Researcher: The target is a bacterial DUF4254 domain-containing protein.

Target sequence: MAETVGSLADKISIIELKRYYMARQTERQDVDEEHRRTCLHKLGILTEQRDDLIDEIDTLFHAVMSHRQQLKVYRQYKMYNDPAYREQCS

Starting binder sequence: HISFEEFMEELKEKAKKGEISPEEVVEELVKYIRESDDFEEVRKMFAQGLEFIVDLAPEPFEDLSPRELKSLVYKLMKAVLKIQIKILKKANQ

Here is the predicted structure of the unmutated complex.
């Protein structure tokens, strides 16, 4: 649950590395069919995991940007309601 | 011989002064990270650099949309992935 954009991106990069090397296994001509089919199965699982993480990081981007926009509005509102400035700047 | 943390602080100061664009920040992070040949060091810098870009998005890069931020983060991810593959290829030789 305590995922950051950086931590999700790290997980995605590791999955992409695993996918890269697994894909190379499926392209080998010097392995039997059982090995190739196992690698294709594993590649499918890795791709599903990668796609899930992409959805997670996309969701987190929007949440982070929405939260930061809310904080920006809050800061502007707080300045206008500062007693020291409100009575003197009218 | 500047640390990654010190490098990012320099980029932040330039960004506050309007002397560097969001795209240029990504390019500079990639240049710095590319100098490393240590896989775990690159992983750490990637995660830190990504969070750094996200932290700059509301201030000083106030006009970045979520879509633009995602594009910048994806550019960094793609560049770092190539660096990591190159390191791992050397390690497996």
């Amino acid at each position: 649950m305590a995922e950051t954009v950086g931590s999700l991106a790290d997980k995605i990069s590791i999955i992409e590395l695993k996918r890269y090397y697994m894909a190379r296994q499926t392209e080998r001509q010097d392995v039997d069919e059982e090995h190739r089919r196992t690698c294709l199965h594993k590649l499918g699982i890795l791709t599903e995991q990668r796609d899930d993480l992409i959805d997670e990081i996309d969701t987190l981007f929007h949440a982070v940007m929405s939260h930061r926009q809310q904080l920006k509005v809050y800061r502007q509102y707080k300045m206008y309601n500062d007693p020291a400035y409100r009575e003197q700047c009218s | 011989h500047i640390s990654f943390e010190e490098f990012m602080e320099e980029l932040k100061e330039k960004a506050k002064k309007g002397e560097i664009s969001p795209e240029e920040v990504v390019e500079e992070l990639v240049k710095y990270i590319r100098e490393s040949d240590d896989f775990e060091e690159v992983r750490k810098m990637f995660a830190q650099g990504l969070e750094f870009i996200v932290d700059l998005a509301p201030e000083p890069f106030e006009d970045l949309s979520p879509r633009e931020l995602k594009s910048l983060v994806y550019k960094l991810m793609k560049a770092v992935l190539k660096i990591q593959i190159k390191i791992l290829k050397k390690a497996n030789q």

Modeller: Every structure and every effect on binding discussed here is computed rather than measured.

Researcher: How would you categorise the binder change L50A: affinity-enhancing, affinity-reducing or affinity-neutral?

Modeller: Affinity-enhancing, by a large predicted margin. Leu50, on binder helix 3, rests against target Ala9, whereas alanine only grazes target Val5, Gly6 and Ala9. A smaller side chain probably lets the helices fit together better. Elsewhere, binder Glu59 gains a salt bridge to target Lys72, and binder Pro66 reaches target Phe61. This variant becomes the parent, the design to build on and compare against.

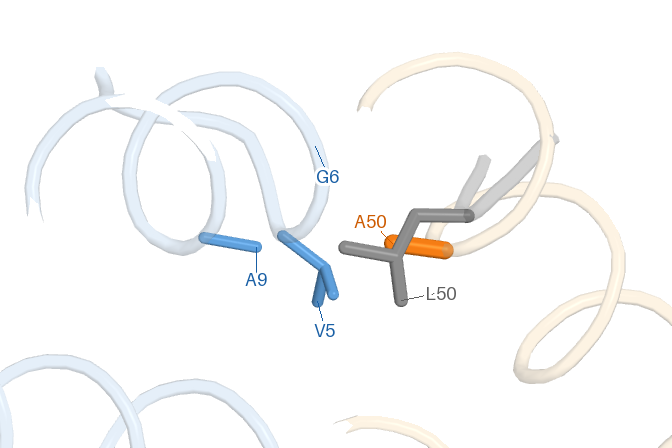
L50A beside target Val5, Gly6 and Ala9, with the old side chain gray, the new one orange and target residues blue. Throughout, dashed lines are the polar contacts of just the one model drawn; a bond that most other predictions lack is treated as absent in the text.

Researcher: Does L81M retain, exceed or fall short of the parent's binding?

Modeller: It is predicted to retain it. On helix 4, methionine covers target Glu16 and Leu17 as leucine does, consistent with their similar size and nonpolar character. Leu81 stays.

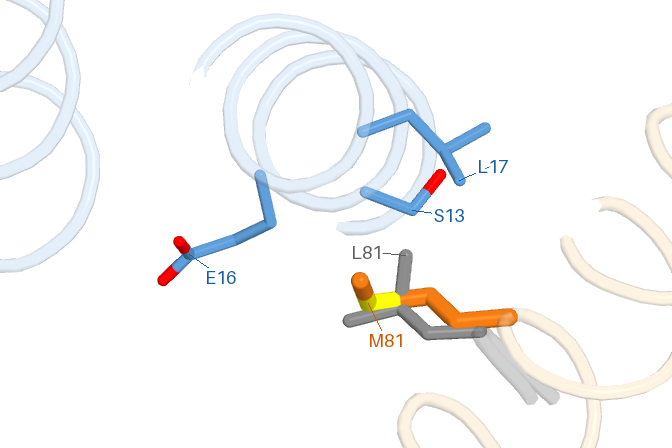
L81M with target Ser13, Glu16 and Leu17.

Researcher: My colleague thinks A57D binds more poorly than the parent. Is that true?

Modeller: No, predicted binding is comparable. Ala57 on helix 3 touches target Met65, while aspartate finds no lasting partner. Nearby, binder Pro58 leaves target Arg68, and binder Asp63 replaces Glu59 in pairing with target Lys72. Ala57 stays.

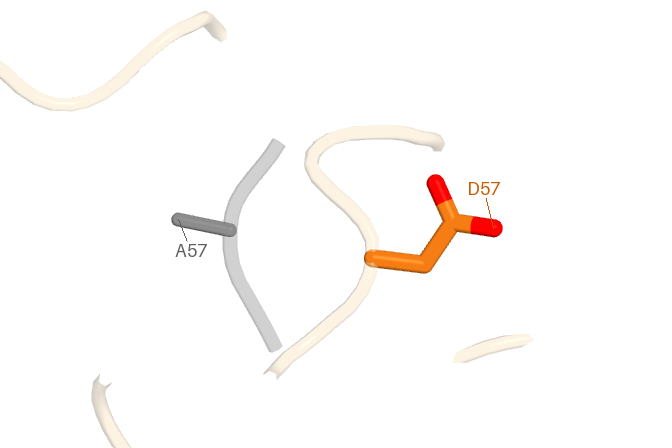
A57D, with the old binder laid onto the new pose and no target residue near enough to draw.

Researcher: Is R43I enhancing, reducing or neutral for affinity?

Modeller: Sharply reducing, in the prediction. Arg43 on helix 3 forms a salt bridge with target Asp10 and leans on target Ile14. With isoleucine, the binder has no reliable placement, so losing the charge pair is only a likely explanation. Arg43 stays.

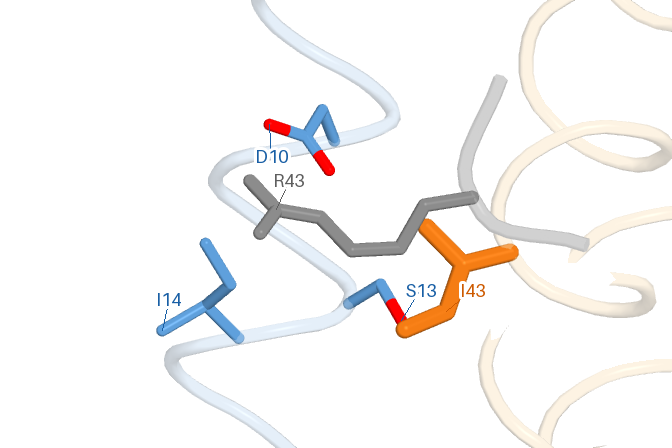
R43I with target Asp10, Ser13 and Ile14.

Researcher: Does K89D match, exceed or fall short of the parent?

Modeller: It exceeds it in predicted binding. Lys89 on helix 4 only skims target Tyr20 and Tyr21. Aspartate hydrogen-bonds to Tyr21 and forms a salt bridge with target Arg24, suggesting that this patch prefers a negative charge. Binder Ile85 adds a backbone hydrogen bond with Tyr21, although binder Glu59 loses target Lys72. K89D joins L50A in the parent.

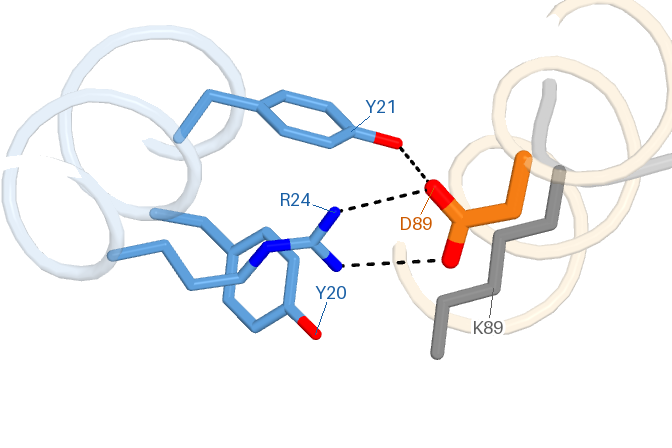
K89D with target Tyr20, Tyr21 and Arg24.

Researcher: My colleague expects R43Y with A50Q to weaken binding. Do you agree?

Modeller: Yes, predicted binding is far weaker, and no dependable bound arrangement emerges. These helix 3 changes remove the charge facing target Asp10 and restore bulk near target Ala9. Either could hurt, and neither is kept.

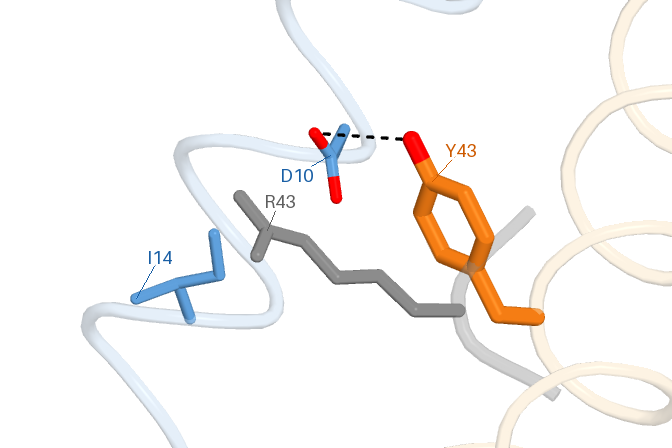
R43Y with target Asp10 and Ile14.

Researcher: Which category fits F39Y with R43A?

Modeller: Affinity-reducing, as modelled. Tyr39 on helix 3 keeps phenylalanine's contact with target Leu17. Ala43 loses the salt bridge and the contact with target Ile14, scarcely reaching target Asp10. That makes R43A the likelier cause, though it is not isolated. The parent stands.

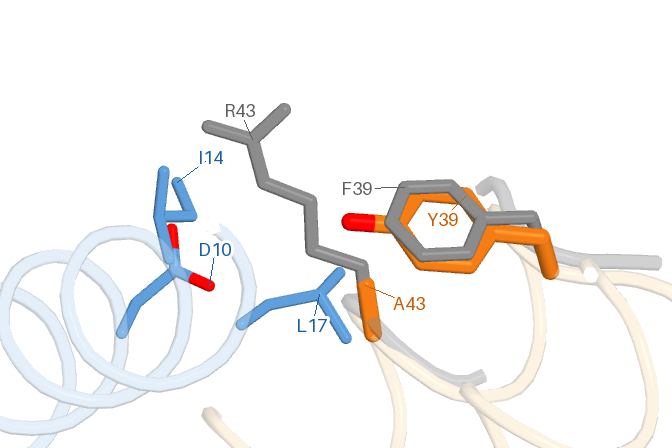
R43A and F39Y with target Asp10, Ile14 and Leu17.

Researcher: Does R43L retain the parent's binding, exceed it or fall short?

Modeller: It is predicted to fall short. Leucine still lies against target Asp10 and Ile14 but cannot form the salt bridge. Binder Phe46 also loses Asp10, and binder Ile85 and Leu88 lose target Leu17. Nonpolar contact apparently cannot replace the charge pair, so Arg43 stays.

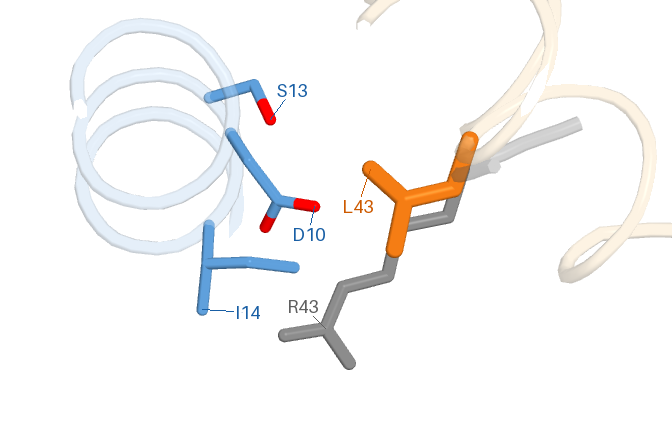
R43L with target Asp10, Ser13 and Ile14.

Researcher: Is D55Y a poorer binder, as my colleague suspects?

Modeller: No, computed binding is similar. Asp55 on helix 3 pairs with target Arg68. Tyrosine instead lies against target Val5 and Val64 and hydrogen-bonds to the Val5 backbone. Neighbouring contacts rearrange too, and the gains may offset the losses. Asp55 stays.

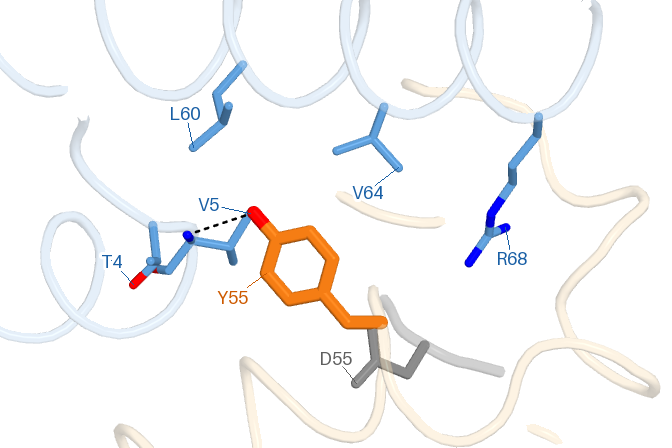
D55Y with target Thr4, Val5, Leu60, Val64 and Arg68.

Researcher: How would you classify E59D?

Modeller: Affinity-neutral, by prediction. Glu59, in a binder loop, only brushes target Arg75, and the shorter aspartate holds no steady contact. There seems little to lose here. The parent is unchanged.

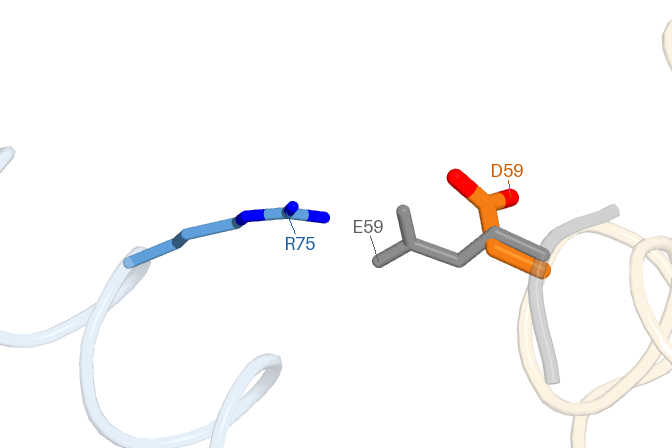
E59D with target Arg75.

Researcher: Does P66L with D89E equal, surpass or trail the parent?

Modeller: It about equals it in modelled binding. On helix 4, Leu66 meets target Phe61, His62 and Met65 as proline does, and Glu89 preserves aspartate's bonds to target Tyr21 and Arg24. Some contacts elsewhere lapse, including binder Leu69 with Phe61. The pair is not adopted.

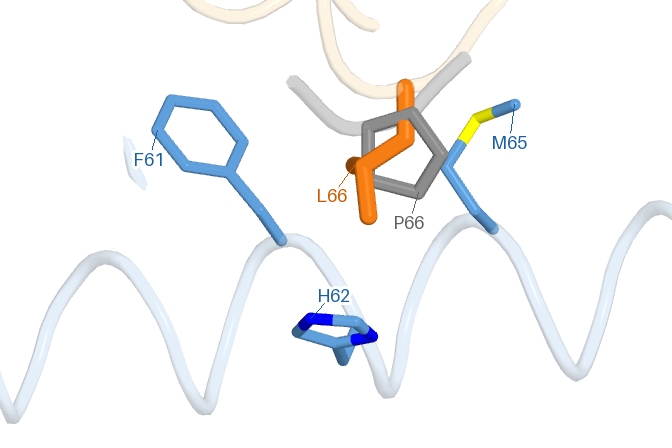
P66L with target Phe61, His62 and Met65.

Researcher: My colleague believes K70R weakens binding. What is your opinion?

Modeller: Binding is expected to be comparable. Either positive side chain on helix 4 pairs with target Asp58 and rests against target Phe61, although with arginine binder Leu69 loses Phe61. Lys70 stays.

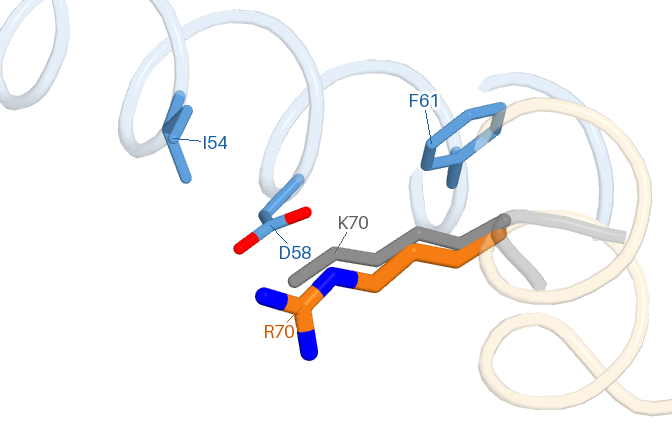
K70R with target Ile54, Asp58 and Phe61.

Researcher: Does D55E count as enhancing, reducing or neutral?

Modeller: Neutral for predicted affinity. Although the charge is conserved, the salt bridge to target Arg68 gives way to a backbone hydrogen bond with that residue. The bridge again looks dispensable. The parent stands.

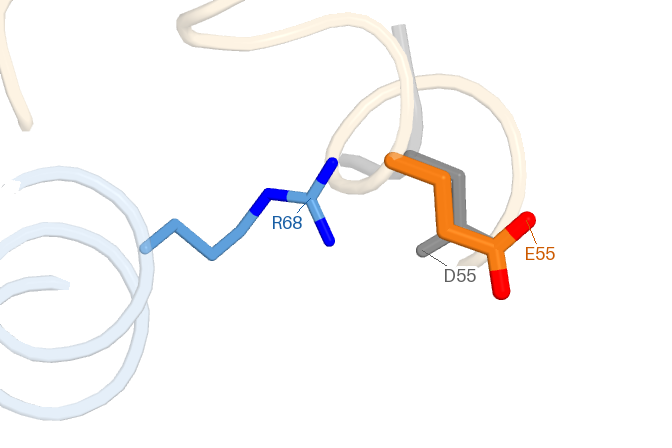
D55E with target Arg68.

Researcher: Does F46D with A47T retain, exceed or fall short of the parent's binding?

Modeller: It retains it, as computed. On helix 3, Phe46 spreads over target Ala9, Asp10 and Ser13, while aspartate hydrogen-bonds to Ser13. Thr47 sits against target Gly6, as alanine does. Helix 4 gains contact with target Ile57 but loses some with Ser13 and target Leu17. The contacts don't readily explain why losing the ring is tolerated. Neither change is kept.

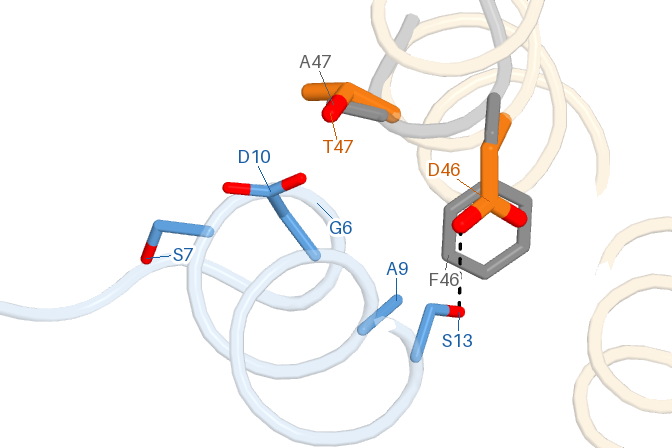
F46D and A47T with target Gly6, Ser7, Ala9, Asp10 and Ser13.

Researcher: Is my colleague correct that E51M binds less well?

Modeller: No, the prediction is about level. Glu51 on helix 3 hydrogen-bonds to the backbone of target Val5 and Gly6. Methionine nestles against the same residues, perhaps making up for the lost bonds. The parent keeps Glu51.

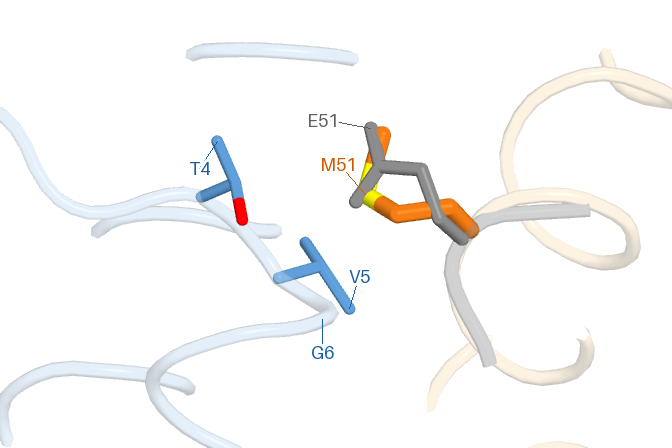
E51M with target Thr4, Val5 and Gly6.

Researcher: Which category does D55I fall into?

Modeller: Affinity-neutral, as modelled. Isoleucine trades the salt bridge to target Arg68 for nonpolar contact with target Val5 and Val64, apparently an even exchange. Asp55 stays.

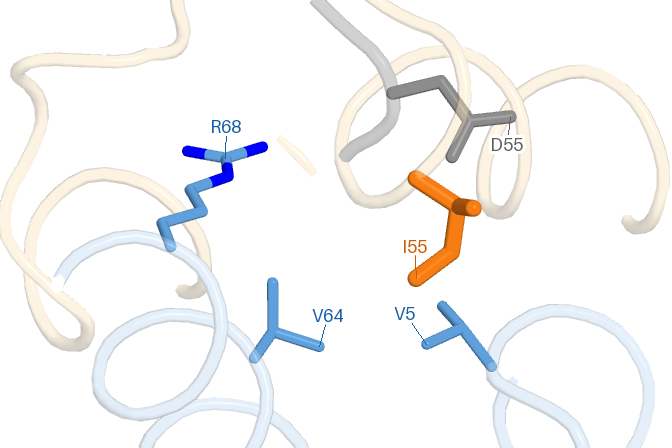
D55I with target Val5, Val64 and Arg68.

Researcher: Does E51D with P66L match, exceed or fall short of the parent?

Modeller: It exceeds it in predicted binding. Asp51 keeps the hydrogen bond to the target's Gly6 backbone and swaps the one to Val5 for one to Thr4. The shorter acid may fit the start of that target helix better. Leu66 keeps proline's partners.

Elsewhere, binder Phe39 gains target Ile14 and binder Val73 gains target Val5, while binder Ala57, Lys70 and Met77 lose some contact. The neutral result for P66L with D89E hints that E51D matters, but neither change is tested alone. Both are carried forward.

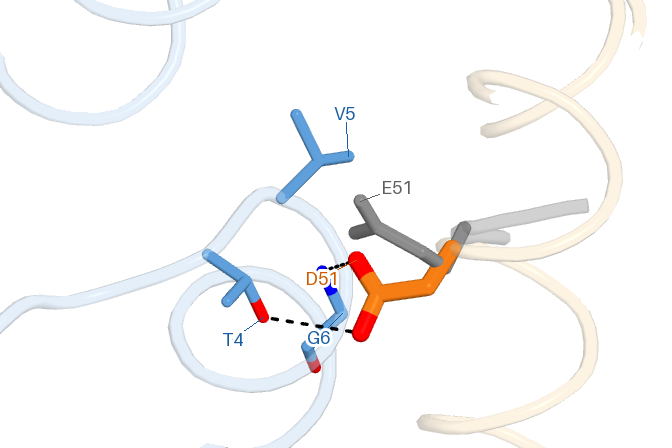
E51D with target Thr4, Val5 and Gly6.

Researcher: Which design ranks highest overall?

Modeller: The one carrying L50A, E51D, P66L and K89D. Its predicted binding is far better than the starting design's, and its interface is modelled with confidence.

Its sequence: HISFEEFMEELKEKAKKGEISPEEVVEELVKYIRESDDFEEVRKMFAQGADFIVDLAPEPFEDLSLRELKSLVYKLMKAVLKIQIKILDKANQ

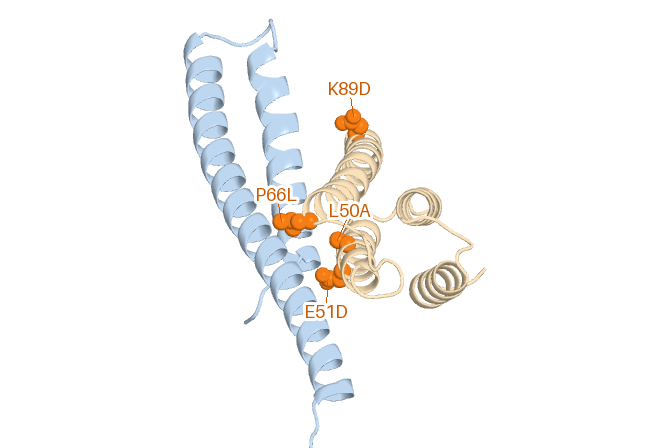
The whole final complex, with the target pale blue, the binder pale orange and side chains that differ from the start as orange spheres.

Researcher: What does this target want from a binder?

Modeller: The predictions favor arginine at binder position 43, facing target Asp10, and a small side chain at 50, facing target Ala9. They also favor an acid at 89 for target Tyr21 and Arg24, and Asp51 near target Thr4 in combination with Leu66.

Around these lies a largely nonpolar surface. Binder Phe39, Leu81, Ile85 and Leu88 surround target Leu17, while binder Leu66, Leu69 and Val73 cover target Phe61, though several of these positions are never varied. Either lysine or arginine at binder position 70 suits target Asp58, and binder positions 55, 57 and 59 tolerate the changes tried without benefit.

The main thing to avoid is replacing Arg43, since every variant lacking it is predicted to bind more weakly. Bulk at 50 and lysine at 89 also look unfavorable.